# Reading a nanobody interface on a META domain protein

The target is a META domain-containing protein from Pedobacter chinensis, possibly just one domain of it. The site is a surface of strands and adjoining loops, mixing hydrophobic and polar side chains.

Target sequence: MTLSLLSCRKDKDDDKLNLYEGTWEMKSSVNGLNGVRTDYSSGNGNIIILSGSSYEIFSNHQPVTKGTFQIVQETSILTNAMKNRIIYDNSSDVRTFIEKKDNNLTLFIDAYDGPSTIYVKK

Starting nanobody: QVQLVESGGGLVRPGGSLRLSCAASGSVDLIAAMGWYRQAPGKQRELVARIAFGGSTKYADSVKGRFTISRDNAKNAVYLQMNSLKPEDTAVYYCNAVNLLAFFVKYWGQGTQVTVSS

Predicted starting complex, target first:
Amino acid sequence: MTLSLLSCRKDKDDDKLNLYEGTWEMKSSVNGLNGVRTDYSSGNGNIIILSGSSYEIFSNHQPVTKGTFQIVQETSILTNAMKNRIIYDNSSDVRTFIEKKDNNLTLFIDAYDGPSTIYVKK
Amino acid sequence: QVQLVESGGGLVRPGGSLRLSCAASGSVDLIAAMGWYRQAPGKQRELVARIAFGGSTKYADSVKGRFTISRDNAKNAVYLQMNSLKPEDTAVYYCNAVNLLAFFVKYWGQGTQVTVSS
């Protein structure tokens, strides 16, 4: 057993997935068209569950879709900085970036005036 | 749920123009962006154009300069103006919407056929 193989590579990959693990309920969104922030009351049922490399999405308490996800680092065109991108089901249709701060999870499309959505951990 | 209804497809000669329309209804407050994909026989579905509700646009390289996506500010509708049409633009065109919850491409229309032929 080498310390390099066990401590550095595997733990870092698991840390990326574990960072976002949880049940996340929609808290607010910003509409890119008009810039208006919408707040959502607790218990709204708009939920993303991230567990391991699996996701499940609920809208108004109803299951919508589920599958697998990956986290990769890409350069954001908005900030010119490396940021974490979430990729669903090996699809690259939309450049969605993911950030976590405290108990808030933010998803945003990497585009000028793109929409963003903030979730709170349950 | 969101429903998307496309219109405006048809048969046109090379060099002609068509304007596609897509209207969204239902839970439209959960839409973050709308766009157009196309699928020709035997090919994979590909992005043609997308407009985020902040106005940012993206085009496939093969349509830049010929196609223009736009949105009615007061409606949940998008339009694709297709100019200088070529036989290679022949495909079923699908309207789509990006979901606000996770920004995945979920909502699809039934498609409208565009045929560019002499």

Numbering runs sequentially along each chain, without an antibody scheme. Nothing here was measured: the structures are computed, and every binding outcome is inferred from them.

The starting nanobody, our first working design, engages mainly through its CDR3 loop, from Leu100 to Phe104.

## L101G and V105I

What follows from pairing L101G with V105I in CDR3? The pair is predicted to destabilize the complex. Binder Leu101 lies against target Met26, Asn46, Ile57 and Ser59, while Val105 only grazes the target. The variant cannot be placed reliably. Losing the leucine side chain is a plausible cause, but neither edit is tested alone.

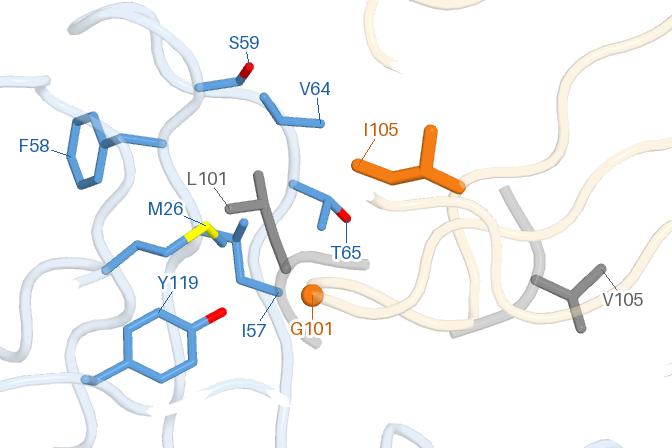
L101G and V105I near target Met26, Ile57 and Ser59, with old side chains gray, new ones orange and target residues blue. Only one of the repeated predictions is pictured each time, with dashes for its possible hydrogen bonds; the text follows the consensus of the predictions, so the two can differ.

## A102S

How does A102S, which adds a hydroxyl in CDR3, fare? It is expected to reduce affinity. Binder Ala102 nestles against target Ile57 and Tyr88, and its backbone hydrogen-bonds to the latter. The serine variant's pose is uncertain, but a polar group may be costly in these hydrophobic surroundings.

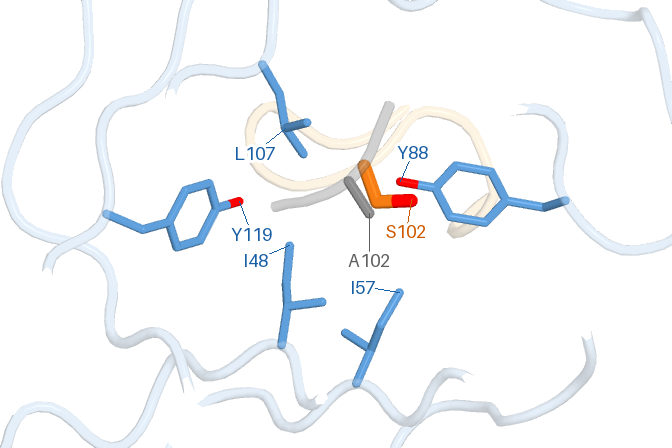
A102S near target Ile48, Ile57 and Tyr88.

## A52D and A102M

What about A52D in CDR2 with A102M in CDR3? This combination comes out behind in the prediction. Binder Ala52 has no lasting target contact, and the variant yields no dependable pose. Methionine may crowd the space by target Ile57, though the new charge could also be responsible.

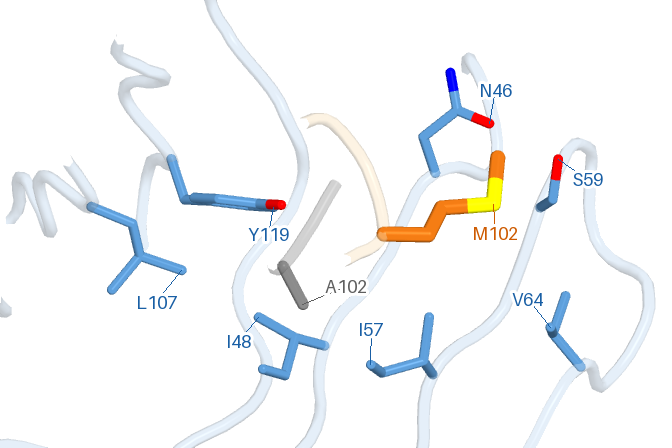
A102M near target Ile48, Ile57 and Tyr119.

## L100F and F103W

What happens when L100F and F103W enlarge two CDR3 side chains? Together they are predicted to be damaging. Binder Leu100 hydrogen-bonds through its backbone to target Thr117, and Phe103 sits among target Thr96, Ile109 and Pro115. Crowding is possible, but the variant's placement is too uncertain to tell.

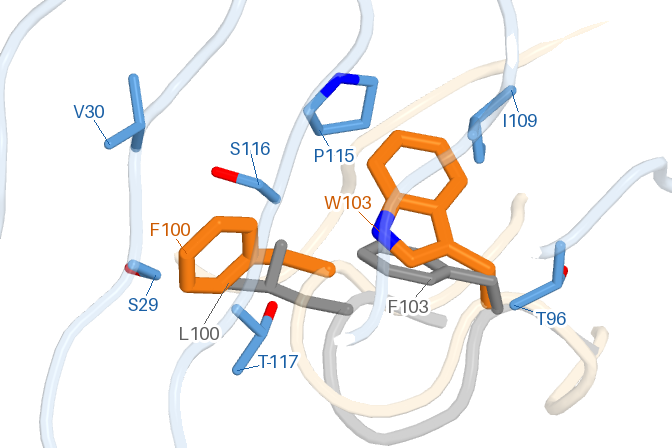
L100F and F103W near target Thr96, Ile109, Pro115 and Thr117.

## G54A

What does the methyl group of G54A do in CDR2? It is predicted to be tolerated, with no clear gain. Glycine skims target Gly32, Leu33 and Asp113, whereas alanine rests against Asp113. Binder Lys106 meanwhile loses target Val64, perhaps offsetting this. The edit is not kept.

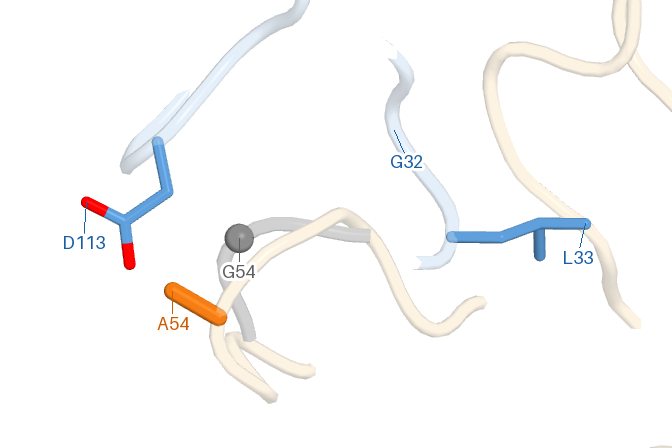
G54A near target Gly32, Leu33 and Asp113.

## F53Y

How does F53Y in CDR2 compare? Predicted affinity stays about level. Phenylalanine brushes the target from Asn31 to Asn34. Tyrosine lies against Gly32, Asn34 and Gly35 and makes a backbone-to-backbone hydrogen bond with Gly32. These contacts bring no evident benefit, and phenylalanine stays.

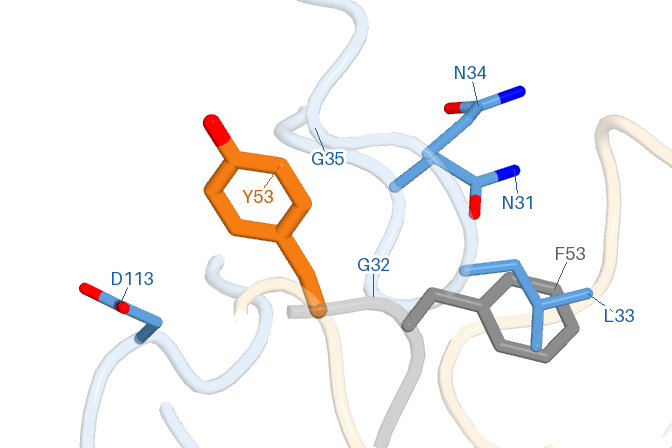
F53Y near target Gly32, Asn34 and Gly35.

## L30F

What comes of L30F in CDR1? The edit is predicted to be neutral. Leucine scarcely reaches target Ser59, while phenylalanine meets target Tyr40, and binder Ala102 gains target Ile48. The aromatic pairing seems to add little, and the working design is unchanged.

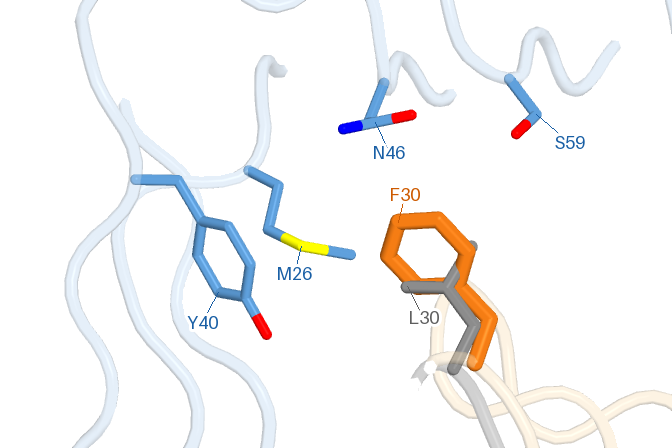
L30F near target Tyr40 and Ser59.

## L101H

How does the prediction treat L101H in CDR3? Histidine is expected to enhance affinity. It retains leucine's contacts with target Met26, Asn46, Ile57 and Ser59 and adds contact with Ile47. It also hydrogen-bonds to the backbones of Ile47 and Phe58, and to Tyr119, which leucine bonded through its backbone.

The ring probably fills the same space while satisfying polar groups that a leucine side chain cannot. Elsewhere, binder Tyr37 gains a hydrogen bond to target Asp93, and binder Ala102 gains target Ile48 and Tyr119. L101H joins the working design.

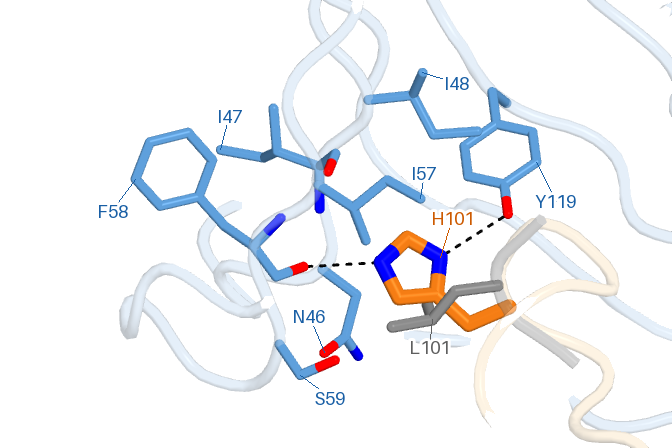
L101H near target Ile47, Phe58 and Tyr119.

## F53Y alongside His101

What does F53Y do with binder His101 in place? It is again predicted to be tolerated, without improvement. Phenylalanine now touches target Gly32, Leu33 and Asp113. Tyrosine keeps these and adds Asn34, Gly35 and the backbone bond to Gly32. More contacts need not mean a better design, and the edit is dropped.

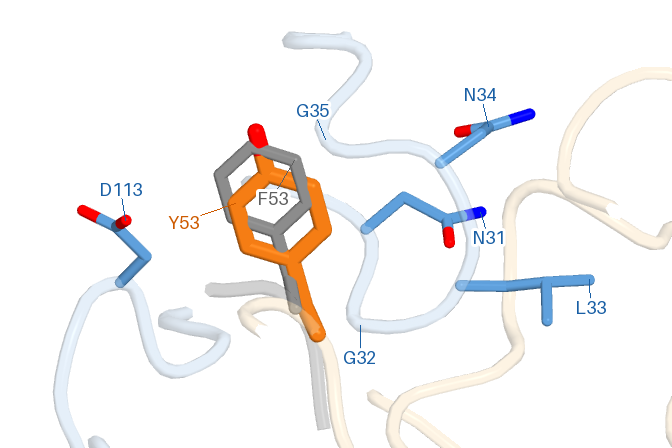
F53Y near target Gly32, Leu33, Asn34 and Asp113.

## I31E

What is the effect of I31E, placing a charge in CDR1? It is predicted to diminish binding sharply. Isoleucine only lightly touches target Asn31, Gly32 and Leu33, and glutamate holds no lasting contact. Binder Ala32 also loses target Pro115, and binder Leu100 loses target Asn31. The isoleucine may help position neighbouring residues, which its sparse contacts would not reveal.

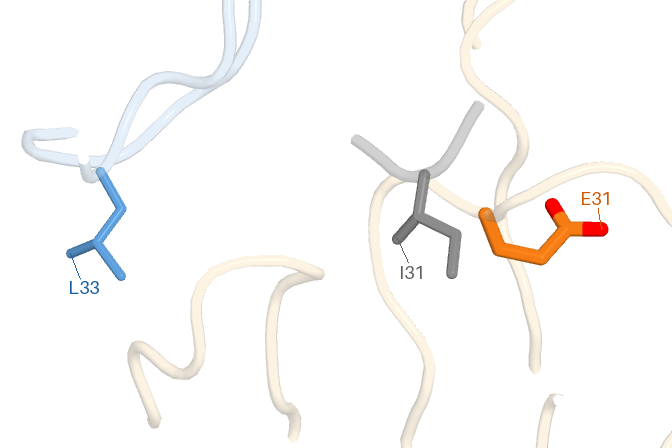
I31E near target Leu33.

## A32V and L100V

How do A32V in CDR1 and L100V in CDR3 fare together? They leave predicted binding about the same. Binder Val32 keeps alanine's contact with target Pro115 and adds Asn31. Binder Val100 preserves leucine's contact with target Asn31 and its backbone bond to Thr117, which needs no particular side chain. Neither edit is carried forward.

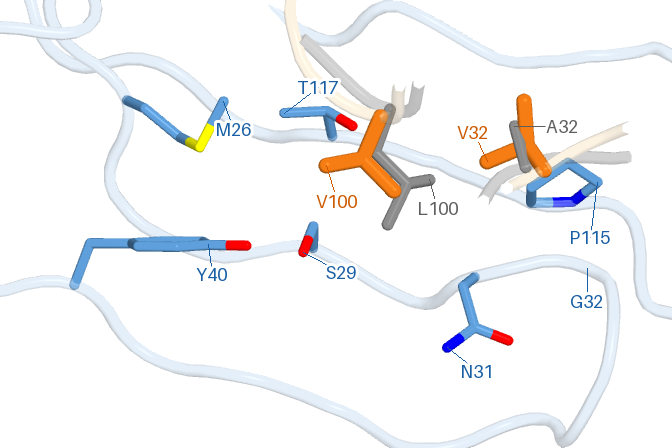
A32V and L100V near target Asn31, Pro115 and Thr117.

## F53G

What happens when F53G removes the CDR2 ring? The prediction shows little change. Packing against target Gly32, Leu33 and Asp113 gives way to a backbone bond with Gly32, and binder Phe104 gains target Tyr55. Since tyrosine is also neutral, this side chain appears to matter little in this pose. Phenylalanine remains.

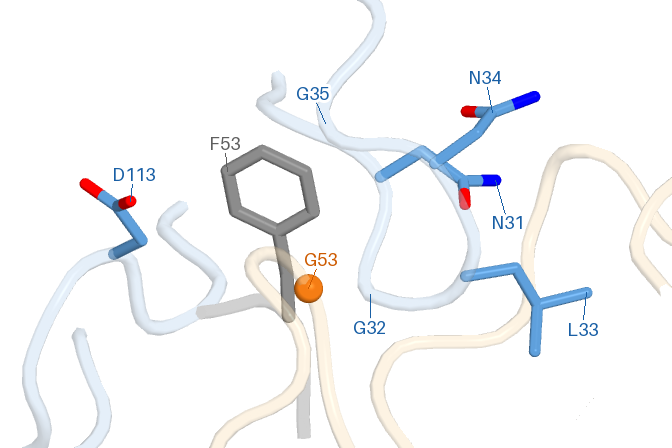
F53G near target Gly32, Leu33 and Asp113.

## I51P

What does I51P do at the base of CDR2? It is predicted to stabilize the complex. Neither isoleucine nor proline has a persistent target contact, so the effect is probably indirect. Proline restricts the backbone and may reposition nearby residues: binder Met34 gains target Leu33, and binder Phe53 gains target Gly114 and Pro115. The working design takes on I51P.

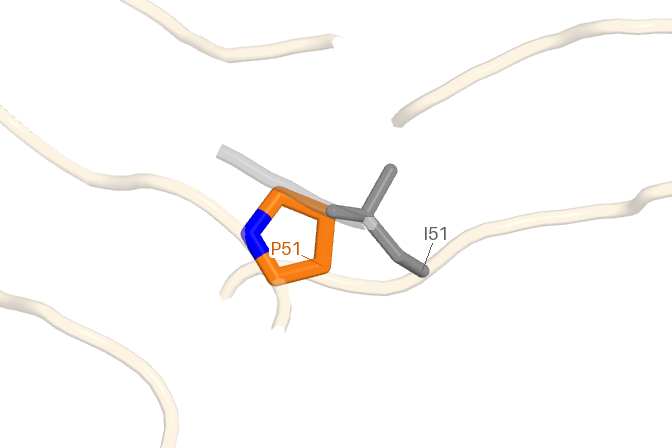
I51P, with no target residue near enough to be drawn.

## A52Y and F53Y

How does CDR2 respond to A52Y with F53Y? The pair comes out level in the prediction. Unlike alanine, binder Tyr52 reaches target Ile109, Ala111, Gly114 and Pro115. Binder position 53 trades its backbone bond to target Tyr112 for one to Gly32. However, binder Ile31 loses its own bond to Gly32, and binder Asn73 and Asn76 lose target Leu33. Gains and losses may cancel, and the pair is set aside.

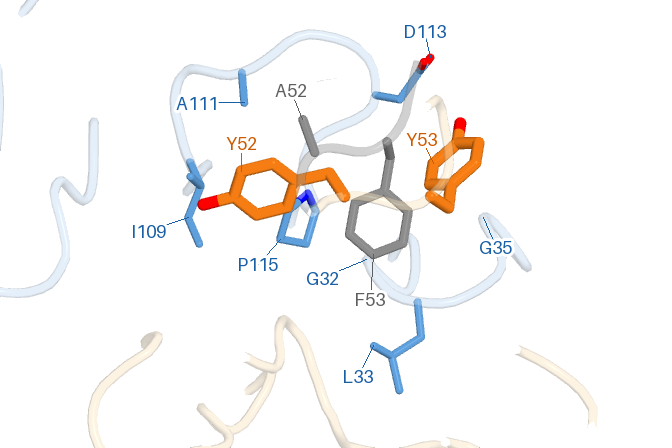
A52Y and F53Y near target Gly32, Ile109 and Pro115.

## F103L and F104K

What results from replacing two CDR3 rings through F103L and F104K? The pair is predicted to boost binding. The pose shifts, and binder position 103 leaves the target patch around Thr96, Ile109 and Pro115 for Tyr88 and Val94. Binder position 104 exchanges packing against target Tyr55, Ile57, Thr65 and Tyr88 for a salt bridge with Asp89.

Binder Asp29 gains hydrogen bonds to target Ser29 and Tyr40, while binder Ala32, Tyr37 and Phe53 lose contacts. Charge pairing and the new seating may both help, so neither edit earns the credit alone. Both enter the working design.

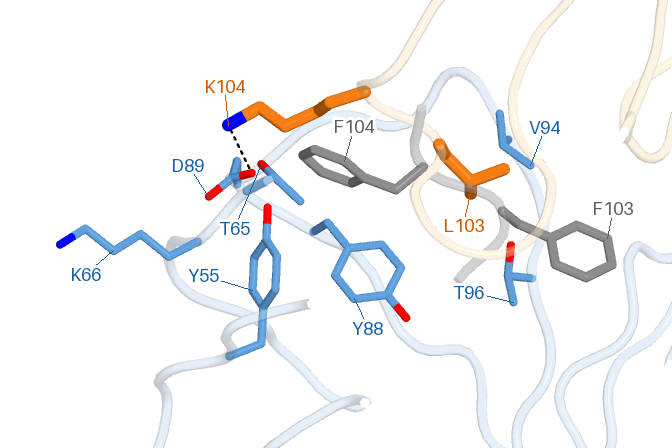
F103L and F104K near target Tyr88, Asp89 and Val94.

## A52Y and A102S

How do A52Y in CDR2 and A102S in CDR3 fare in this pose? They are expected to reduce affinity. Binder position 52 swaps a glancing contact with target Ala111 for one with Asp93, and Ser102 touches target Ile57 as alanine does. Binder Phe53 loses target Val94 but gains Gly32 and Pro115. The contacts give no clear explanation, although the result agrees with A102S alone. Both edits are discarded.

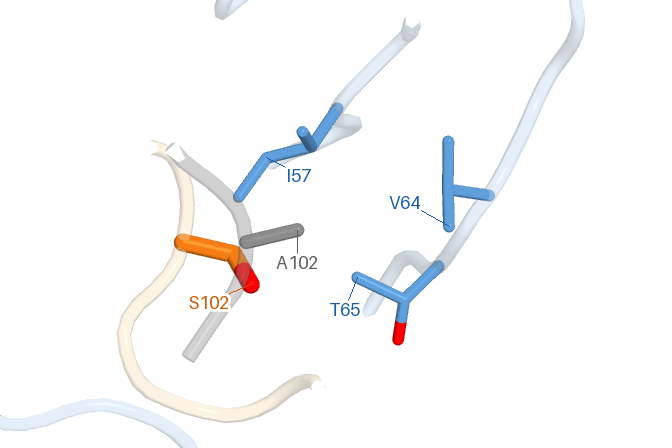
A102S near target Ile57, Val64 and Thr65.

## What this target wants

The best design carries I51P, L101H, F103L and F104K. It comes out far ahead of the start in the prediction, with a confidently modelled interface.

Final nanobody: QVQLVESGGGLVRPGGSLRLSCAASGSVDLIAAMGWYRQAPGKQRELVARPAFGGSTKYADSVKGRFTISRDNAKNAVYLQMNSLKPEDTAVYYCNAVNLHALKVKYWGQGTQVTVSS

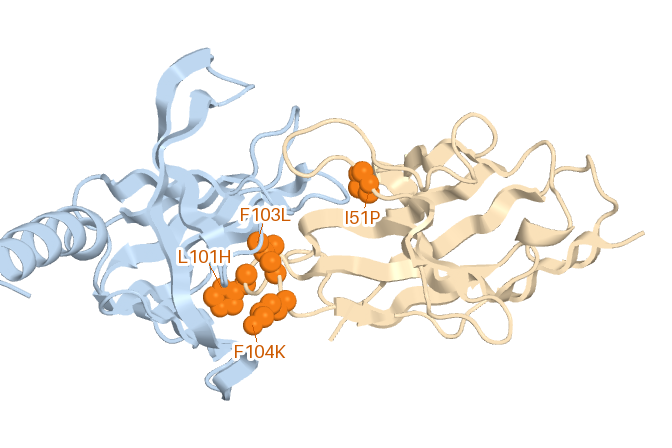
The final complex, with the target pale blue, the binder pale orange and side chains that differ from the start as orange spheres.

The predictions favor a CDR3 anchor in which His101 fills the space by target Met26 and Ile57 and hydrogen-bonds to Ile47, Phe58 and Tyr119. Beside it, they favor small, nonpolar Ala102. Hydrophobic Leu103 against target Tyr88 and Val94 and positive Lys104 facing target Asp89 are favored as a pair.

Outside CDR3, they favor Ile31 beside target Leu33 and Pro51 as a likely shaper of CDR2. Binder positions 30, 53 and 54 accept the edits tried in earlier poses without predicted gain.

The predictions argue most strongly against glutamate at binder position 31, and also against serine at 102. Glycine at 101, methionine at 102 and larger rings at 100 and 103 deserve caution, though each is tested only alongside another edit.